A phenylalanine on a helix of the target, a DUF2249 domain-containing protein from Alphaproteobacteria, marks a site that also holds several prolines and a pair of glutamates. The binder is a 92-residue helical miniprotein. All structures and outcomes described here are computed predictions, and none has been measured.

Target sequence: MSSEVPGSSWQDADGLHVDTRGLHPPDPMVAILWHIGRPGQFGPITAYFDRNPIFLLPELEELGWRYEYAMCEPDGVRLILRAAT

Starting binder: HLPLKEELRGLTLEMLREAALANLRFRYILTRDRARGNPGAVRRATKIFKKAMKKLKNPKATARDIVDTALAAMKKIKKILQADEARQAALQ

In the starting complex, that phenylalanine, F55, lies against binder helices 2 and 4. Helix 2 also covers target P25, P26, M29 and V30, while binder R27 and K78 face the acidic patch of target E59 and E62. Each candidate makes changes to the running best binder and is compared with it.

Candidate 1 makes K78R in helix 4, where the lysine forms salt bridges with target E59 and E62. The modelled interface improves greatly, and this becomes the running best. Arginine keeps both bridges and adds packing against E59, probably because its broad guanidinium group spans the glutamates well.

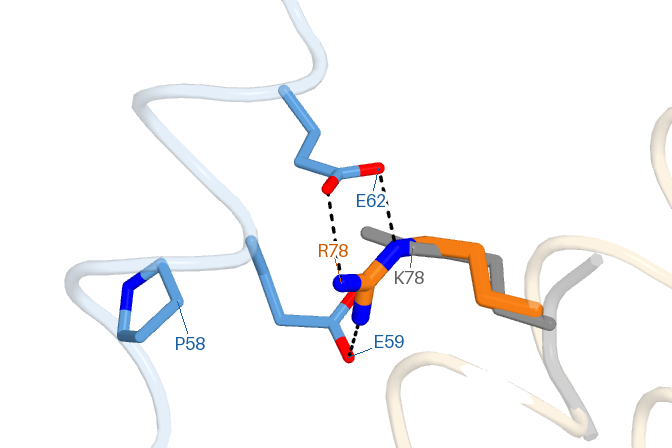
K78R beside target P58, E59 and E62, with the old side chain gray, the new one orange and target residues blue. In every panel, a dashed line is a polar contact in that particular model; the text goes by what most predictions agree on, which may be fewer bonds.

Candidate 2 replaces that arginine, paired with target E59 and E62, through R78N. It scores far below the running best and has no reliable pose. Asparagine is presumably too short, and lacks the charge, to hold the glutamates.

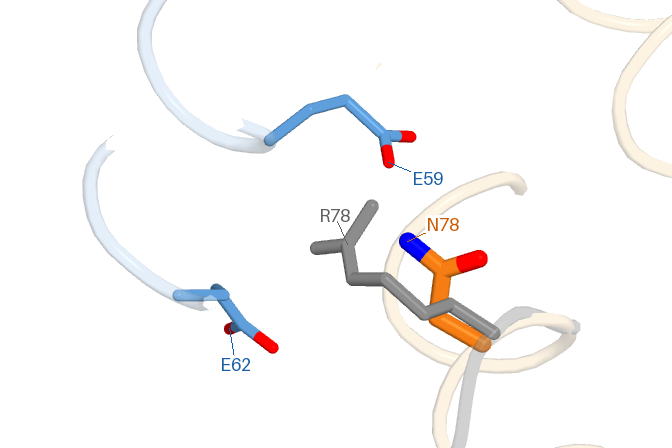
R78N laid onto the earlier pose, with target E59 and E62.

Candidate 3 combines E7S, G10D and A70V. E7 in helix 1 rests on target I54, loop residue G10 grazes target R51, and A70 in helix 4 meets target F55. The set is predicted to be strongly deleterious. No dependable complex emerges, so contacts cannot identify the cause.

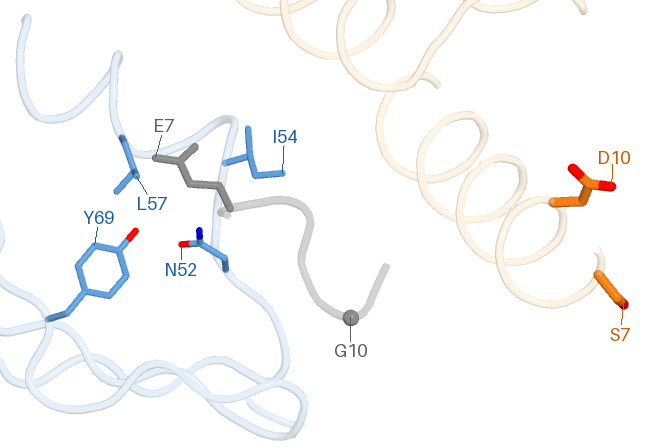
E7S and G10D laid onto the earlier pose, with target N52, I54, L57 and Y69.

Candidate 4 pairs L2F, at a loop residue touching target Y69 and C72, with F26I, at a helix 2 ring covering target P26, M29 and V30. The modelled interface deteriorates. F2 makes no lasting contact and I26 no longer reaches M29; either loss could be responsible.

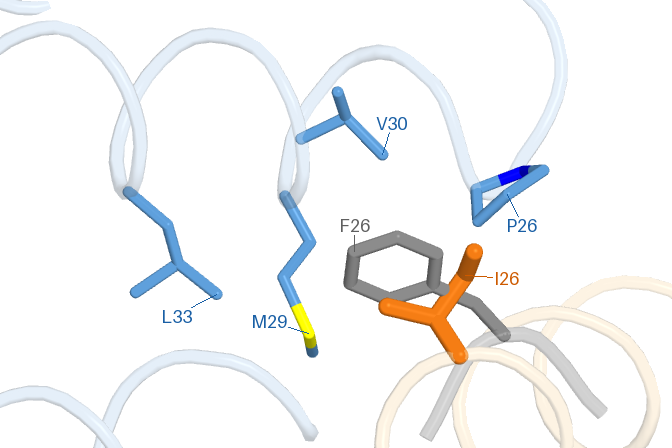
F26I with target P26, M29, V30 and L33.

Candidate 5 carries A22T and L71Y. A22 in helix 2 sits against target P25, and L71 in helix 4 against target F55 and P58. It scores far below the running best. Those contacts persist, and Y71 adds packing and a backbone hydrogen bond to target I54, so the contacts do not explain the drop.

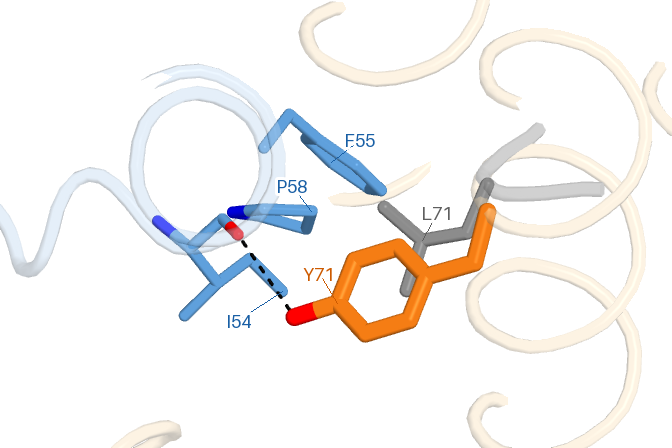
L71Y with target I54, F55 and P58.

In candidate 6, L8Y alters a helix 1 contact with target I54, and M74Q a helix 4 contact with target M29 and F55. The pair is predicted to be neutral and is not kept. Y8 stays on I54, while Q74 hydrogen-bonds to target E59 and the F55 backbone, perhaps offsetting the lost methionine packing.

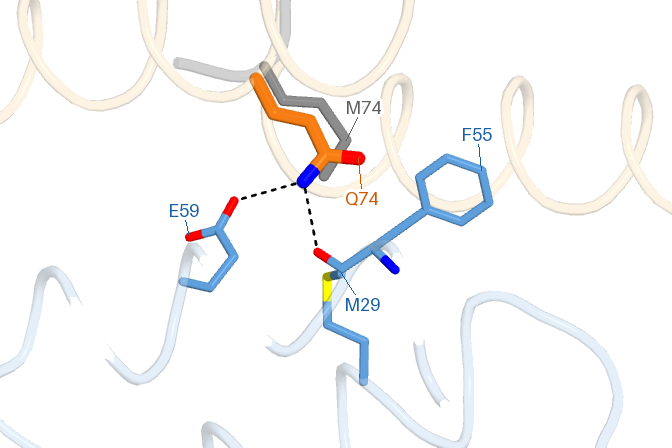
M74Q with target M29, F55 and E59.

Candidate 7 makes A19Y, V67W and K75H. A19 in helix 2 nestles against target P25 and F55; in helix 4, V67 brushes target I54 and F55, and K75 target E62. The modelled interface deteriorates sharply. Y19 extends to target R51 and W67 presses on I54 and F55, but binder N23 loses target P26 and binder L71 loses target P58. The added bulk may displace both helices.

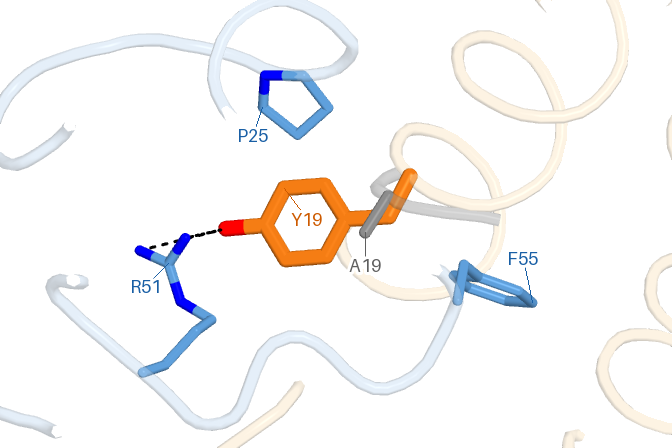
A19Y with target P25, R51 and F55.

Candidate 8 makes only N23W, at a helix 2 position touching target P26, M29 and F55. The change is predicted to be strongly deleterious. Tryptophan reaches target P25, P28 and L56 but leaves P26, and binder A19 comes off F55. The indole probably wedges apart a close fit.

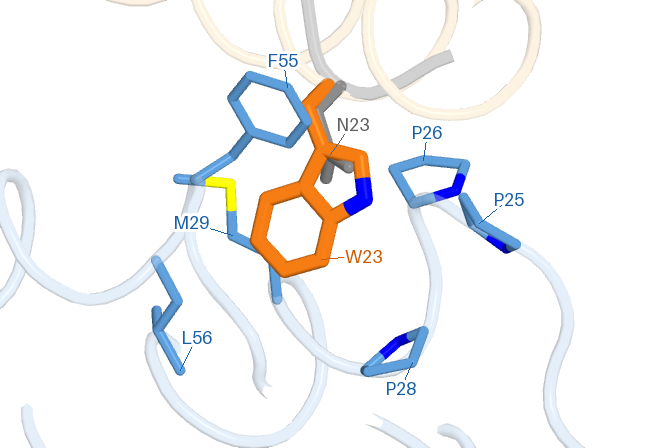
N23W with target P25, P26, P28, M29, F55 and L56.

Candidate 9 applies R78M to the arginine bridging target E59 and E62. It scores far below the running best, and the binder cannot be placed with confidence. Methionine is long but uncharged, suggesting that reach alone is insufficient here.

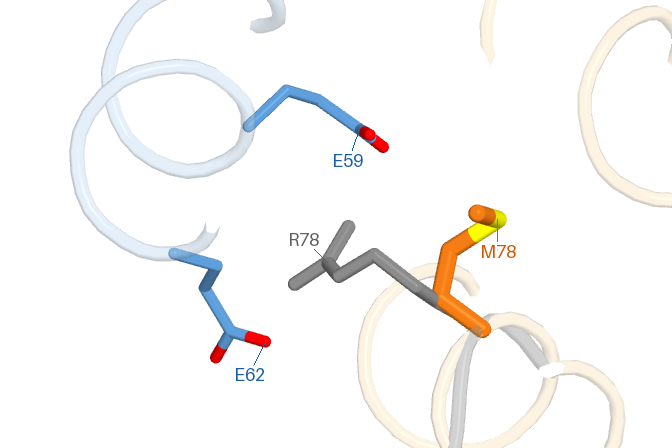
R78M laid onto the earlier pose, with target E59 and E62.

Candidate 10 combines L16F and A22I in helix 2 with R78N. The original residues meet target F55, P25 and the glutamate pair, respectively. The set is predicted to be highly deleterious and yields no trustworthy pose. R78N does this alone, so the other changes cannot be judged.

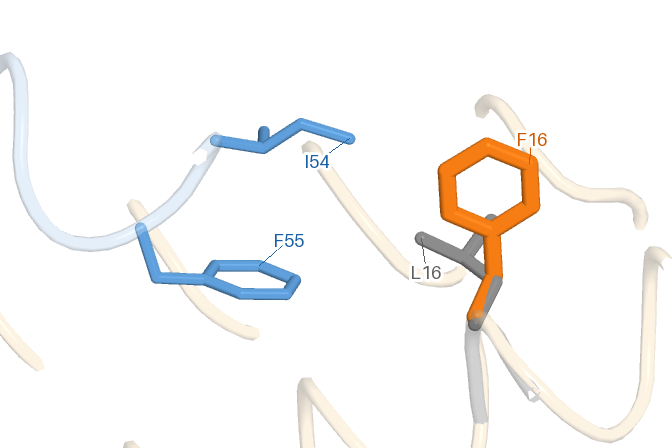
L16F laid onto the earlier pose, with target I54 and F55.

Candidate 11 makes A22K, beside target P25, and K76R, at a helix 4 position with no stable target contact. It scores level with the running best, which is retained. K22 lies along target P25 and P26, suggesting room for a flexible chain, and R76 remains unengaged.

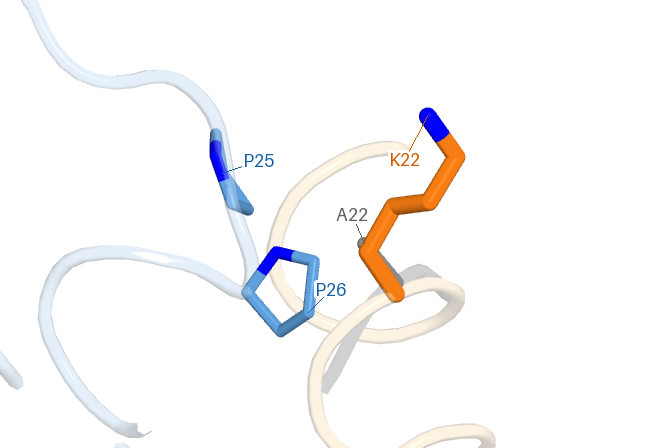
A22K with target P25 and P26.

Candidate 12 joins L11E, at a loop leucine lying on target R51, to N23F, at the asparagine against target P26, M29 and F55. The modelled interface deteriorates. F23 adds target P25, but E11 forms no steady contact despite a charge complementary to R51, and binder M15 also leaves that arginine. Lost loop packing or crowding at position 23 may be the cause.

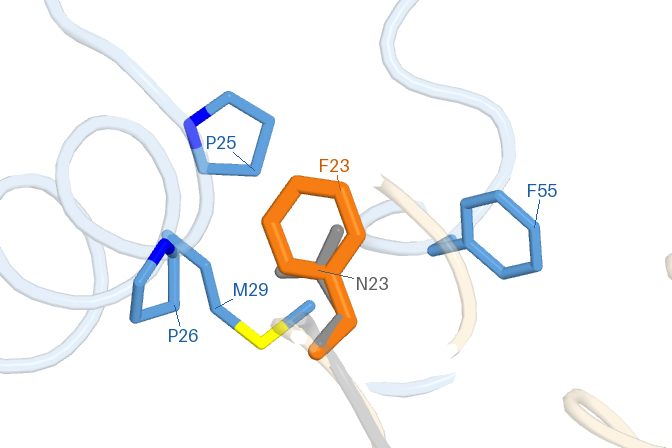
N23F with target P25, P26, M29 and F55.

Candidate 13 carries E7Y, R27Y and K75R. E7 touches target I54, R27 in helix 2 pairs with target E59, and K75 skims target E62. It scores far below the running best. Y7 engages target N52, I54 and L57, Y27 trades the salt bridge for a hydrogen bond and packing on target E59 and M29, and R75 disengages. These contacts offer no clear explanation.

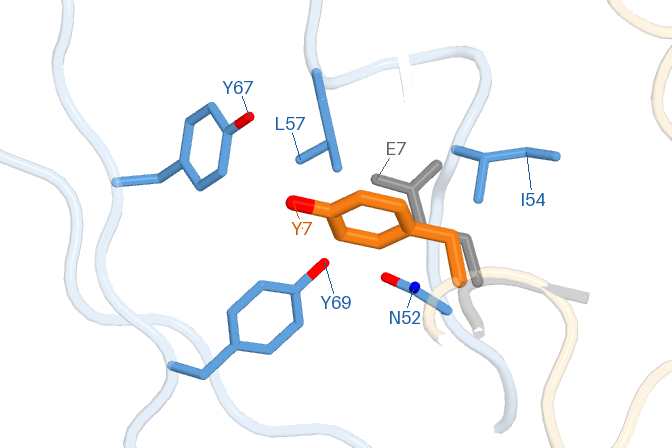
E7Y with target N52, I54, L57, Y67 and Y69.

Candidate 14 makes L71N and R78I, replacing the leucine on target F55 and P58 and the arginine on target E59 and E62. The pair is predicted to be severely deleterious, leaving the pose uncertain. Losing the charge at 78 probably suffices, although a polar residue at 71 may contribute.

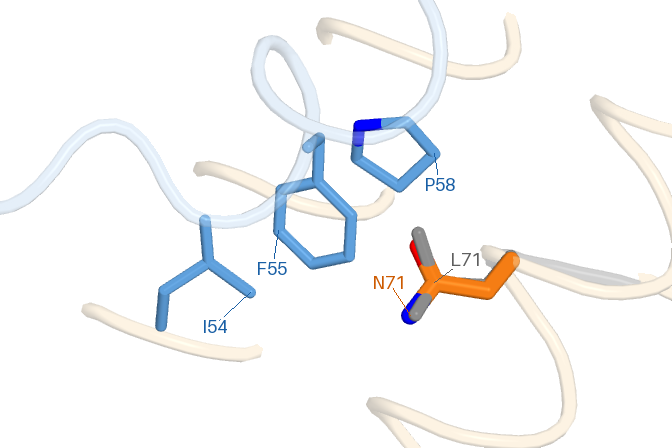
L71N laid onto the earlier pose, with target I54, F55 and P58.

Candidate 15 combines E7Q, F26W and A70Y. E7 contacts target I54, F26 covers target P26, M29 and V30, and A70 abuts target F55. The modelled interface deteriorates. The binder adopts a different pose, in which Q7 and W26 lack steady contacts while Y70 takes over P26 and V30 and hydrogen-bonds to target D27. The larger rings may not fit the original arrangement.

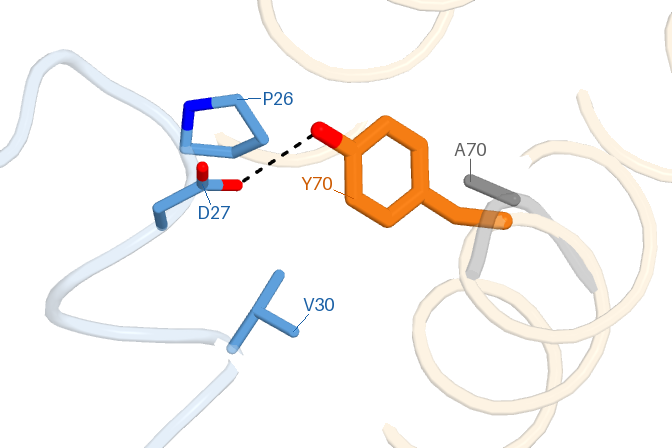
A70Y with target P26, D27 and V30, the old binder laid onto the new pose.

Candidate 16 makes E7Q, L16V and K79R. E7 lies on target I54, L16 on target F55, and K79 in helix 4 forms a salt bridge with target E62. It scores above the running best and replaces it. Q7 keeps I54 and gains a backbone hydrogen bond to target N52, V16 only grazes F55, and R79 keeps the bridge. Binder H1 also hydrogen-bonds to target E61. The new polar contacts may help, but no single change can be credited.

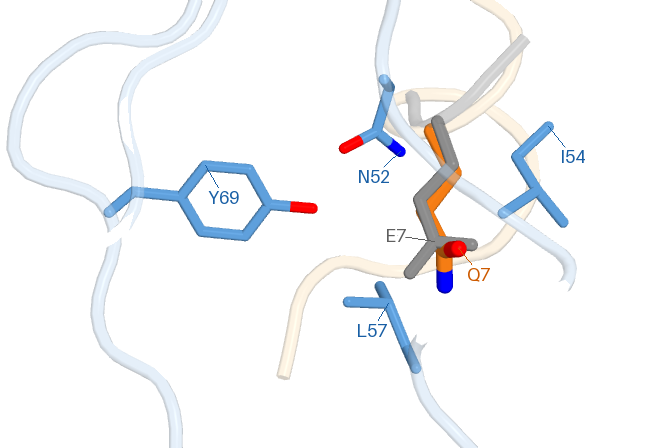
E7Q with target N52, I54, L57 and Y69.

Candidate 17 alters helix 2 through A20R and R27K, where alanine meets target F55 and arginine pairs with target E59. It scores far below the running best, with no well-defined pose. A long, charged residue probably fits poorly against F55, though the shorter lysine at 27 could also matter.

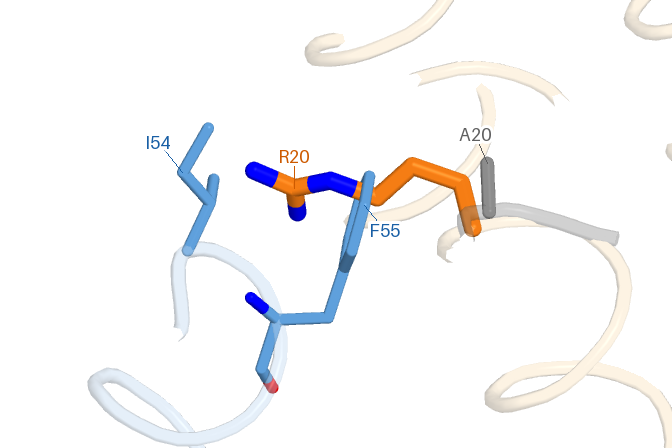
A20R laid onto the earlier pose, with target I54 and F55.

Candidate 18 makes Q82R in helix 4, where glutamine scarcely reaches target E62. The change is predicted to be neutral and is not carried forward. R82 forms a salt bridge with E62, perhaps redundant because binder R78 and R79 already lie at that glutamate.

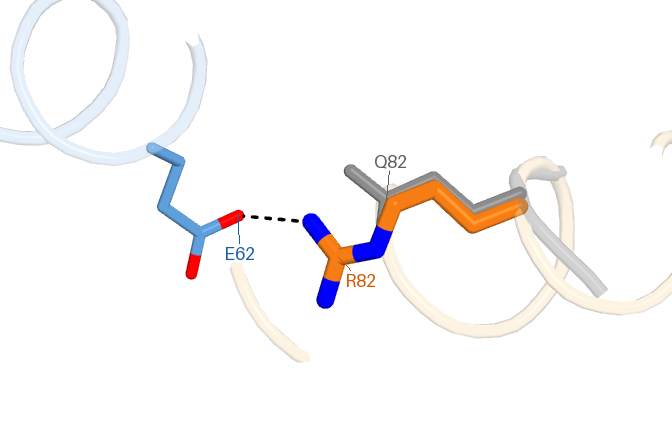
Q82R with target E62.

Candidate 19 pairs L11Y, at the loop contact with target R51, with R27L, at the salt bridge to target E59. The modelled interface improves, and both changes are kept. Y11 retains R51, adds target I54 and hydrogen-bonds to the target N52 backbone. L27 hardly contacts E59, while binder R78 gains target L63 and binder Q82 bonds to the target E62 backbone. The tyrosine may outweigh the lost bridge, but neither change is tested alone.

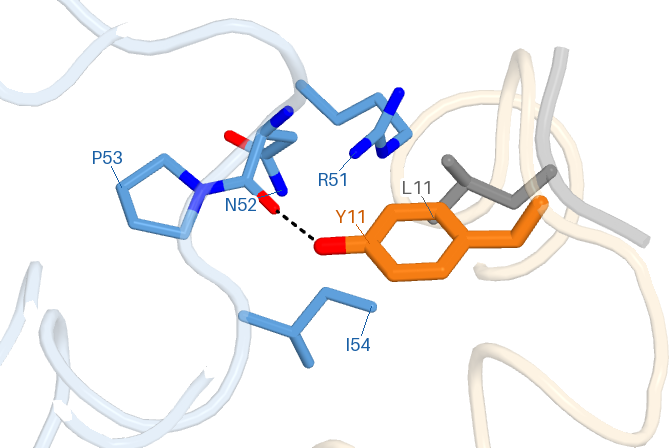
L11Y with target R51, N52, P53 and I54.

Candidate 19 is the best overall and scores far above the start, carrying E7Q, L11Y, L16V, R27L, K78R and K79R.

Final binder: HLPLKEQLRGYTLEMVREAALANLRFLYILTRDRARGNPGAVRRATKIFKKAMKKLKNPKATARDIVDTALAAMKKIRRILQADEARQAALQ

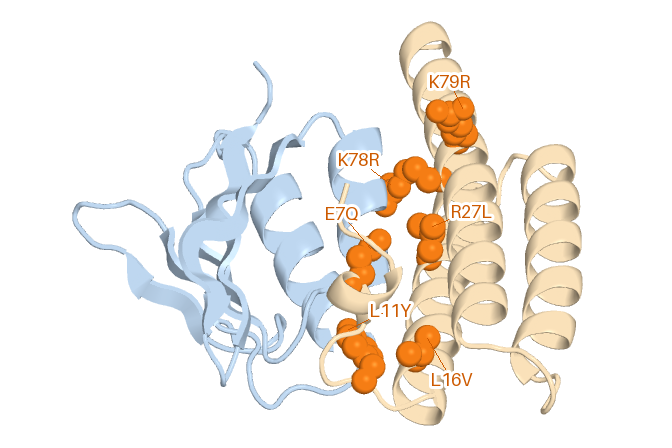
The final complex, with the target pale blue, the binder pale orange and side chains that differ from the start as orange spheres.

Against this target, the predictions most clearly favor arginine at binder position 78, facing target E59 and E62. Lysine scores far lower, and every candidate with an uncharged residue there loses a reliable pose. Other salt bridges appear less important: one added at 82 is neutral, and the best design does without the one at 27.

Around target F55, the predictions favor a close fit, with small binder residues at 19, 20 and 70, a compact asparagine at 23 and leucine at 71. Phenylalanine at binder 26 suits target P26, M29 and V30, and tyrosine at 11, tested only with L27, appears to suit target R51, N52 and I54. Binder positions 22 and 74 seem more tolerant, accepting lysine and glutamine in neutral combinations. The predictions disfavor tryptophan at 23 and, on the weaker evidence of combined changes, other bulky or charged side chains around F55, even when they add contacts.